The target is glycine cleavage system H protein from a Chloroflexota bacterium.

Target sequence: MPNNPTDLKYSESHEWVKLDGGEATLGVTAYAVEHLGDMVYAEFPNPGTILNAGDVAGTLESVKAAADLFTPVGGTVIAKNDAVEGDPALLNRDPYGAWLLKLTLSDPSQLDKLMDAVTYDAYEASQ

Starting nanobody, numbered sequentially: QVQLVQSGGGLVQAGGSLRLSCAASVRITSFARMGWYRQAPGKQRELVADIGFTDSADYADSGKGRFTISRDNAKNTVYLQMNRLKPEDTAVYYCHAQSPFTPREDAWGQGTQVTVSS

Predicted structure:
């Protein structure tokens, strides 16, 4: 059984994507959060921002490292999670519940390049 | 520091083939993606091809159907096979490894000249 949720798709930069109709929800995996450590800062683009697949979609900072959030899929930002910006430690407590951005998808076929949970478990172990 | 050591390249007649190699100082499975960019005089650096963990490859339109990217995890090496070369493919080719966490810290190779004579 996979260690990571089976209803998500995963990127090589450790973002997860949940598809819901024409809408994608983005977050970072438990592995990414464990790598970064205690989260102290998060900043995301405002609704209306247009992103291409692979674009920087925000900044995450922990006590030991800073990282960019990447969007694996292109689209227009329709929501950001203000609760995470106000309390970045939510990522440490529940990385799969602490969603970061919601987008309308510009090209749903971009999801075909993402990993399922079984493949992501193998990728994570190779890191 | 990650080191990317490029080999291959050189002068070739139009219609010929070259194979570029890029050896990493760490396991290549530690990167999100690896591949090549190229830069011709007076032009911006552009993606040529890259490859990820699942061997999923992306190609720029300029090389699609002529170029093949592959990797050998045991040798920590990525390869770009370039067939049916055209004078327009003349450029410096740079190996690139994308960091999975801090993309500002991507690694680049030293560059190799590819020259395609007519």
């Amino acid at each position: 059984m996979p260690n990571n949720p089976t209803d998500l798709k995963y990127s090589e930069s450790h973002e997860w994507v949940k598809l819901d109709g024409g809408e994608a929800t983005l977050g970072v995996t438990a592995y990414a959060v464990e790598h970064l450590g205690d989260m102290v800062y998060a900043e995301f683009p405002n609704p209306g921002t247009i992103l291409n697949a692979g674009d920087v979609a925000g900044t995450l900072e922990s006590v030991k490292a800073a990282a960019d959030l990447f969007t694996p899929v292109g689209g227009t930002v329709i929501a950001k999670n203000d609760a995470v910006e106000g309390d970045p430690a939510l990522l440490n407590r529940d990385p799969y519940g602490a969603w970061l951005l919601k987008l309308t998808l510009s090209d749903p076929s971009q999801l075909d390049k993402l990993m399922d949970a079984v493949t992501y478990d193998a990728y994570e172990a190779s890191q | 520091q990650v080191q990317l050591v490029q080999s291959g390249g050189g002068l070739v007649q139009a219609g010929g083939s070259l194979r570029l190699s890029c050896a990493a100082s760490v396991r290549i499975t530690s990167f999100a993606r690896m591949g090549w960019y190229r830069q011709a005089p007076g032009k911006q650096r552009e993606l040529v091809a890259d490859i990820g963990f699942t061997d999923s490859a992306d190609y720029a339109d300029s090389g699609k159907g002529r170029f093949t990217i592959s990797r050998d995890n045991a040798k920590n090496t990525v390869y770009l096979q370039m067939n049916r070369l055209k004078p327009e493919d003349t450029a410096v080719y740079y190996c690139h490894a994308q960091s999975p966490f801090t993309p500002r810290e991507d690694a680049w190779g030293q560059g190799t000249q590819v020259t395609v004579s007519s």

All structures and changes in binding described here are predictions, not measurements.

## Round 1: T54→A + S56→D

In the binder's CDR2, T54 rests against target M115, while S56 grazes target E12. What does T54→A + S56→D do?

Result: The pair ranks worse than the start, with no reliable pose. Lost packing or repulsion from E12 could be responsible.

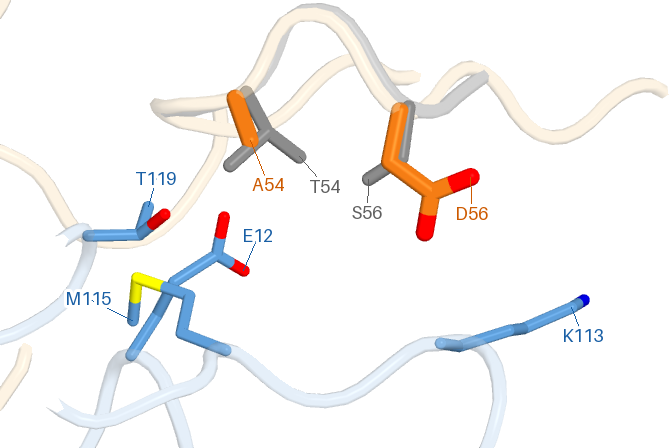
T54→A + S56→D near target E12 and M115, with old side chains gray, new ones orange and target residues blue. Throughout, dashed lines are the polar contacts of just the one model drawn; only those that persist from model to model count as bonds in the text.

## Round 2: P103→L

P103, in the binder's CDR3, lies against target D68 and F70. Does the larger side chain of P103→L help?

Result: The predicted effect is negative, and the binder's placement is uncertain. Leucine may sacrifice proline's rigidity without suiting the charged D68.

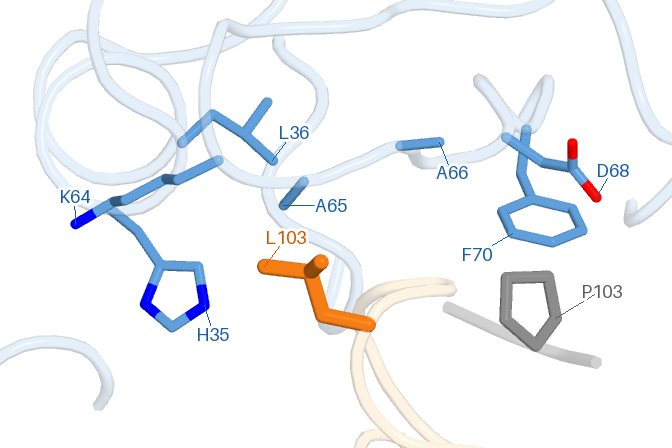
P103→L laid onto the earlier pose, near target A66, D68 and F70.

## Round 3: P103→V

Would the more compact P103→V suit the spot where proline meets target D68 and F70?

Result: Valine also comes out behind in the prediction, without a dependable pose. Another nonpolar side chain apparently offers little here.

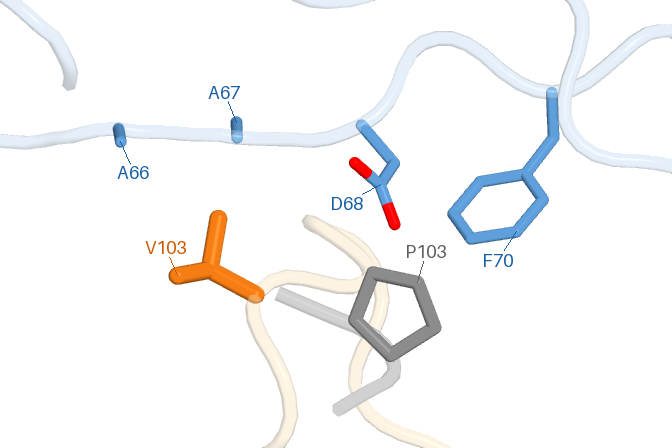
P103→V laid onto the earlier pose, beside target D68 and F70.

## Round 4: F31→T + A32→T

In the binder's CDR1, F31 brushes target Y123 and A32 sits against target E12. How does F31→T + A32→T fare?

Result: The calculation disfavors it, so the start remains the running best. No clear pose emerges; losing the ring or crowding E12 might matter.

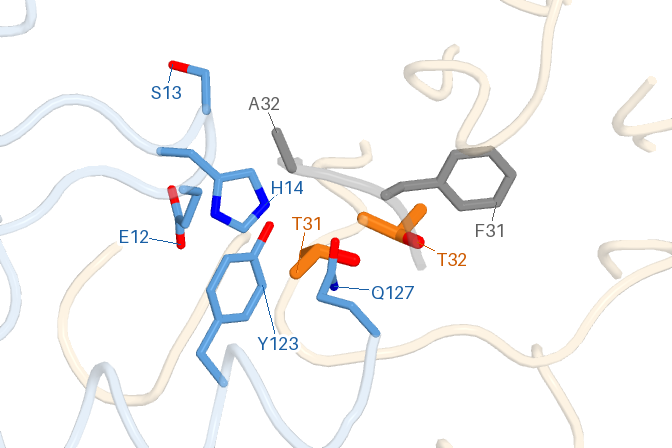
F31→T + A32→T laid onto the earlier pose, near target E12 and Y123.

## Round 5: F53→Y + P103→R

Binder F53, in CDR2, contacts target helix residues T119, A122 and Y123, and its backbone hydrogen-bonds to target E12. Binder P103 meets target D68 and F70. What follows from F53→Y + P103→R?

Result: The pair ranks better and becomes the running best. Y53 keeps those contacts except A122. R103 lies against F70, hydrogen-bonds to the backbone of target G54 and bonds to D68 through its own backbone. Binder T102 also gains a hydrogen bond to D68. These bonds plausibly help, though neither mutation is tested alone.

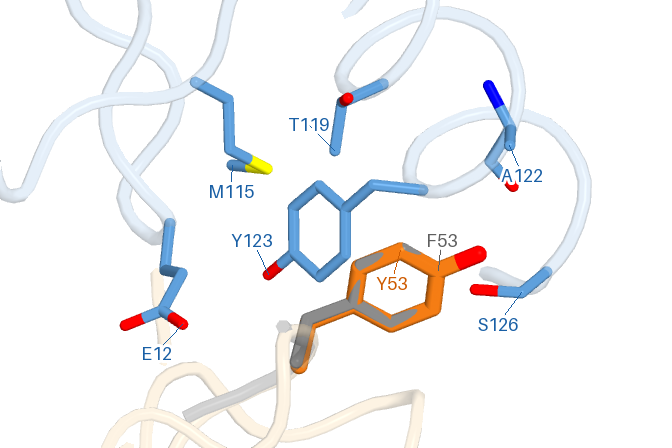
F53→Y among target E12, T119, A122 and Y123.

## Round 6: F101→N

Binder F101 nestles against the target's H14, A32 and H35 and shares a backbone hydrogen bond with target D68. Can F101→N fill that role?

Result: It ranks far worse and cannot be placed reliably. A small amide probably cannot replace the ring's broad packing surface.

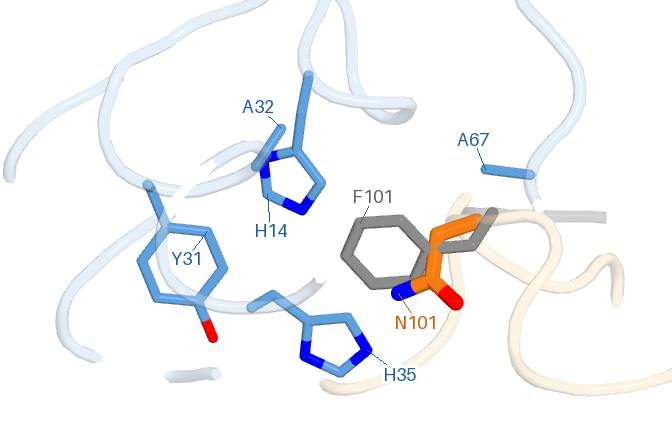
F101→N laid onto the earlier pose, near target H14, A32 and H35.

## Round 7: Y53→N

Binder Y53 leans on target T119 and Y123, but bonds to target E12 through its backbone. What happens with Y53→N?

Result: The predicted effect is negative, and the pose is unresolved. Asparagine has the same backbone groups, which suggests that the ring's packing matters.

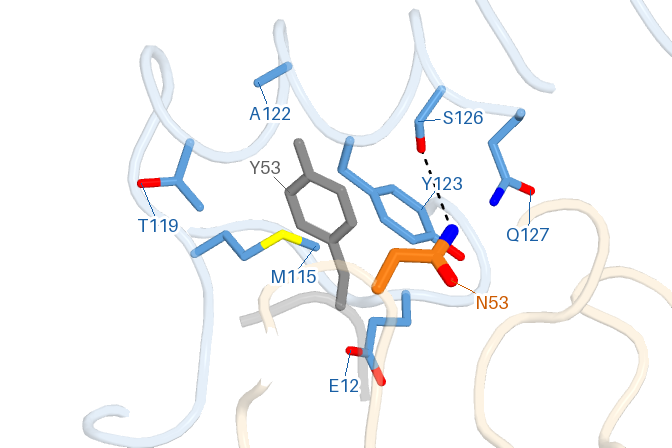
Y53→N beside target E12, T119 and Y123.

## Round 8: T102→S

Binder T102 hydrogen-bonds to target D68. How does T102→S, which keeps the hydroxyl and removes a methyl group, compare?

Result: Serine comes out ahead in the prediction and joins the running best. It only skims target A66, A67, D68 and F70, and the hydrogen bond disappears, so the contacts do not explain the gain.

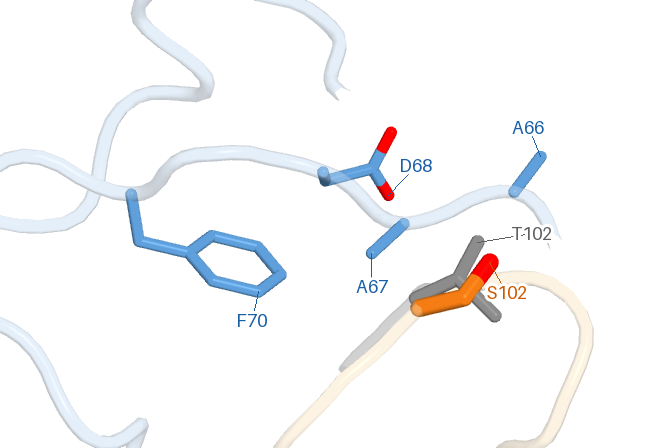
T102→S alongside target A66, A67, D68 and F70.

## Round 9: R104→V

R104, in the binder's CDR3, has only glancing contact with target A66. Does R104→V matter?

Result: It is strongly disfavored by the calculation, with no trustworthy pose. So light a contact cannot explain this; branched valine may alter the loop's shape.

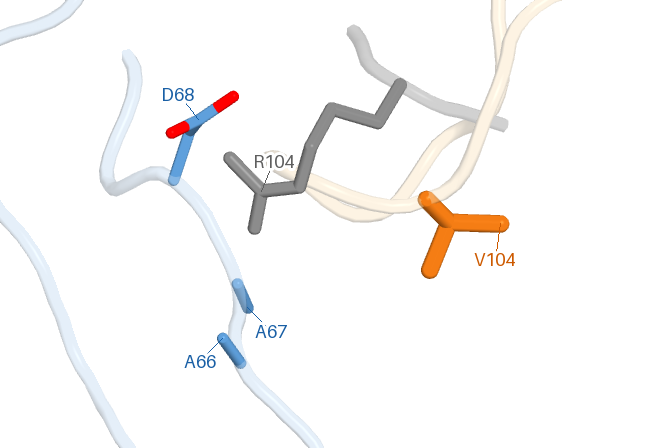
R104→V laid onto the earlier pose, near target A66, A67 and D68.

## Round 10: A32→I

Binder A32 sets its methyl group against target E12. What does the extra bulk of A32→I bring?

Result: The design ranks far worse and lacks a convincing pose. Together with round 4, this suggests little room for larger, branched side chains.

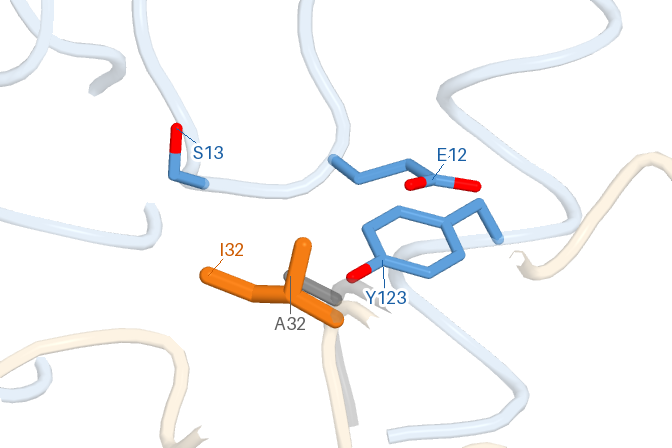
A32→I near target E12, S13 and Y123.

## Round 11: T29→L + S30→G

In CDR1, binder T29 hydrogen-bonds to the backbone of target S126, and its own backbone bonds to target Q127, which binder S30 grazes. What does T29→L + S30→G change?

Result: The pair comes out behind in the prediction. The Q127 contacts persist, but the S126 bond goes, as does binder P100's packing against target H14. Either the missing threonine hydroxyl or glycine's flexibility could contribute.

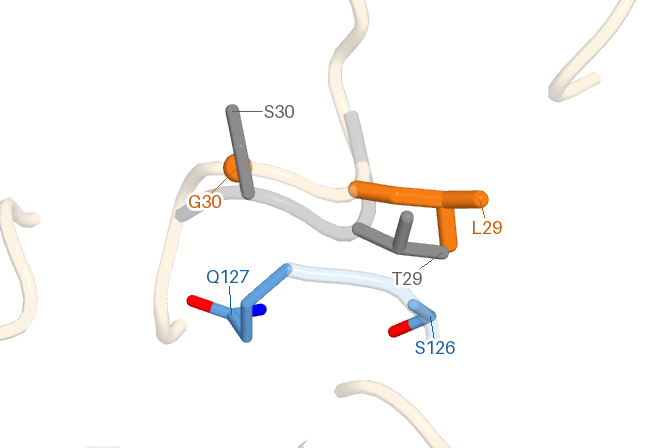
T29→L + S30→G beside target S126 and Q127.

## Round 12: R103→T

Binder R103 hydrogen-bonds with target G54 and D68 and rests on target F70. How does the shorter R103→T perform?

Result: The predicted effect is strongly negative. T103 contacts target A65 and A67 instead. Binder F101 loses its backbone bond to D68 while gaining contact with target Y31, and binder S102 now bonds to D68's backbone. Arginine's reach probably helps hold CDR3 in a more favorable arrangement.

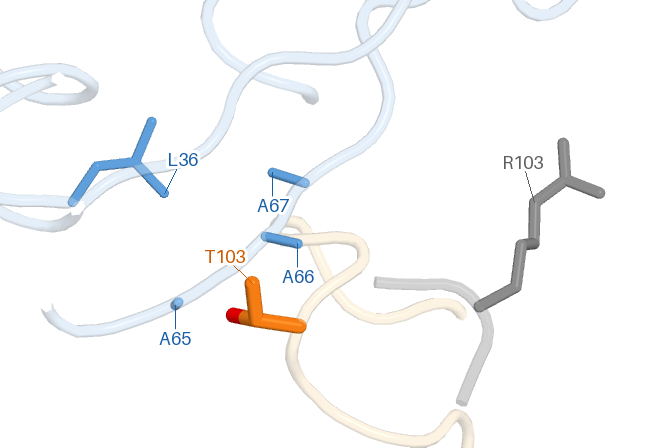
R103→T with the old binder laid onto the new pose, near target A65 and A67.

## Round 13: R104→S

Binder R104 still just brushes target A66. What about the small, polar replacement R104→S?

Result: It ranks about the same, and the running best keeps arginine. S104 makes no lasting target contact, and binder P100 loses its packing against target H14. The charge seems dispensable, so valine's penalty more likely reflects its shape or hydrophobicity.

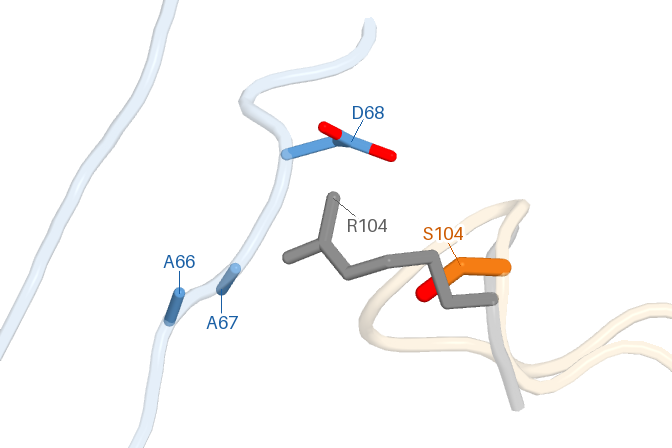
R104→S near target A66, A67 and D68.

## Round 14: P100→Q

P100, in the binder's CDR3, sits against target H14. What comes of exchanging its rigid ring for a flexible amide with P100→Q?

Result: The mutation is favored by the calculation and enters the running best. Q100 retains the packing and hydrogen-bonds to target H14, Y123 and Q127. Its amide, both a donor and an acceptor, likely suits these polar neighbors.

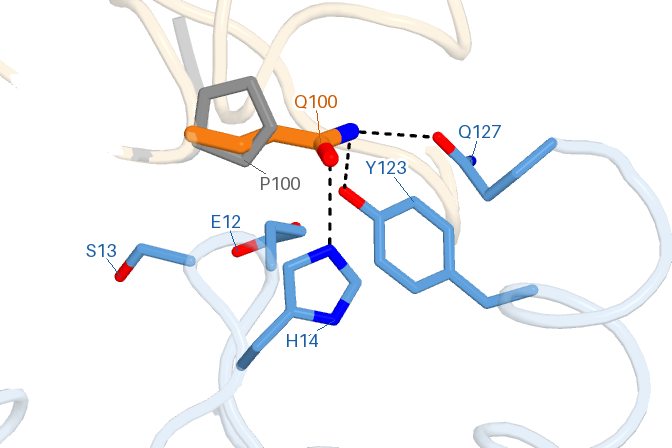
P100→Q among target H14, Y123 and Q127.

## Round 15: Y53→R + R104→Y

Binder Y53 touches target Y123 and bonds to target E12, while binder R104 skims target A66. How does swapping them, Y53→R + R104→Y, turn out?

Result: It falls far behind in the prediction, with no settled pose. Losing the ring at 53 would fit round 7, but Y104 may also contribute.

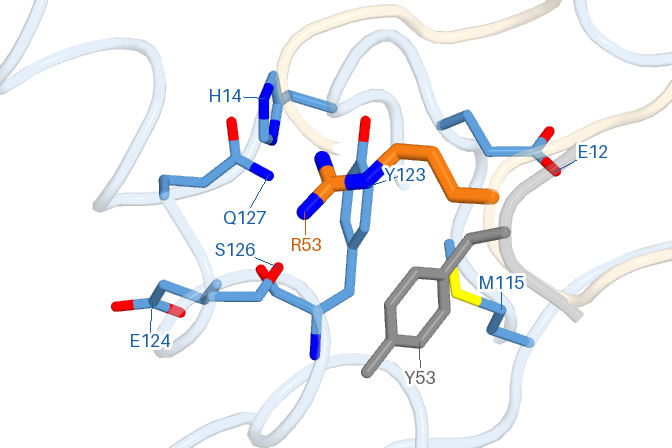
Y53→R laid onto the earlier pose, near target E12 and Y123.

## Round 16: Y53→F + R103→I

Binder Y53 engages target E12 and Y123, and binder R103 engages target G54, D68 and F70. Where does Y53→F + R103→I land?

Result: It ranks far worse, and its placement is uncertain. Isoleucine's side chain cannot hydrogen-bond to G54, a plausible cause given round 12, although the two mutations are not separated.

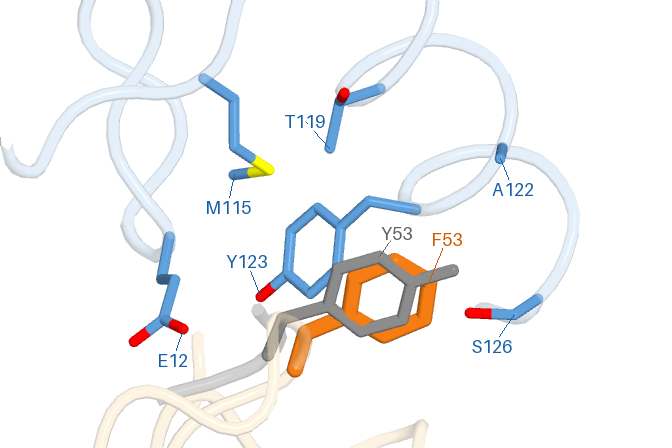
Y53→F beside target E12, T119 and Y123.

## What this target wants

The overall best carries F53→Y + P100→Q + T102→S + P103→R. It ranks far better than the start, and its interface is predicted with confidence.

Final sequence: QVQLVQSGGGLVQAGGSLRLSCAASVRITSFARMGWYRQAPGKQRELVADIGYTDSADYADSGKGRFTISRDNAKNTVYLQMNRLKPEDTAVYYCHAQSQFSRREDAWGQGTQVTVSS

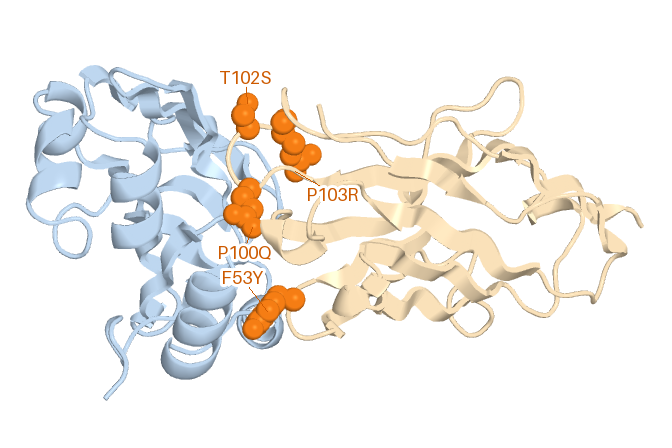
The final complex, with the target pale blue, the binder pale orange and side chains that differ from the start as orange spheres.

In the binder's CDR3, the predictions favor glutamine at 100 to link target H14, Y123 and Q127, an aromatic ring at 101 against target H14, A32 and H35, and arginine at 103 to reach target G54 and F70. They prefer serine to threonine at 102, for unclear reasons.

Elsewhere in the binder, they favor an aromatic residue at 53 against target Y123 and a small one at 32 beside target E12. Binder R33 and D58 form salt bridges with target E12 and K113, respectively, and binder R27 bonds to the target backbone at S126 and Q127, though no mutation tests these. Binder T29 and T54 seem worth keeping, on evidence from paired mutations only.

The predictions argue against bulk at binder position 32, removing the rings at 53 or 101, aliphatic or short side chains at 103, and valine at 104, even though that position hardly meets the target.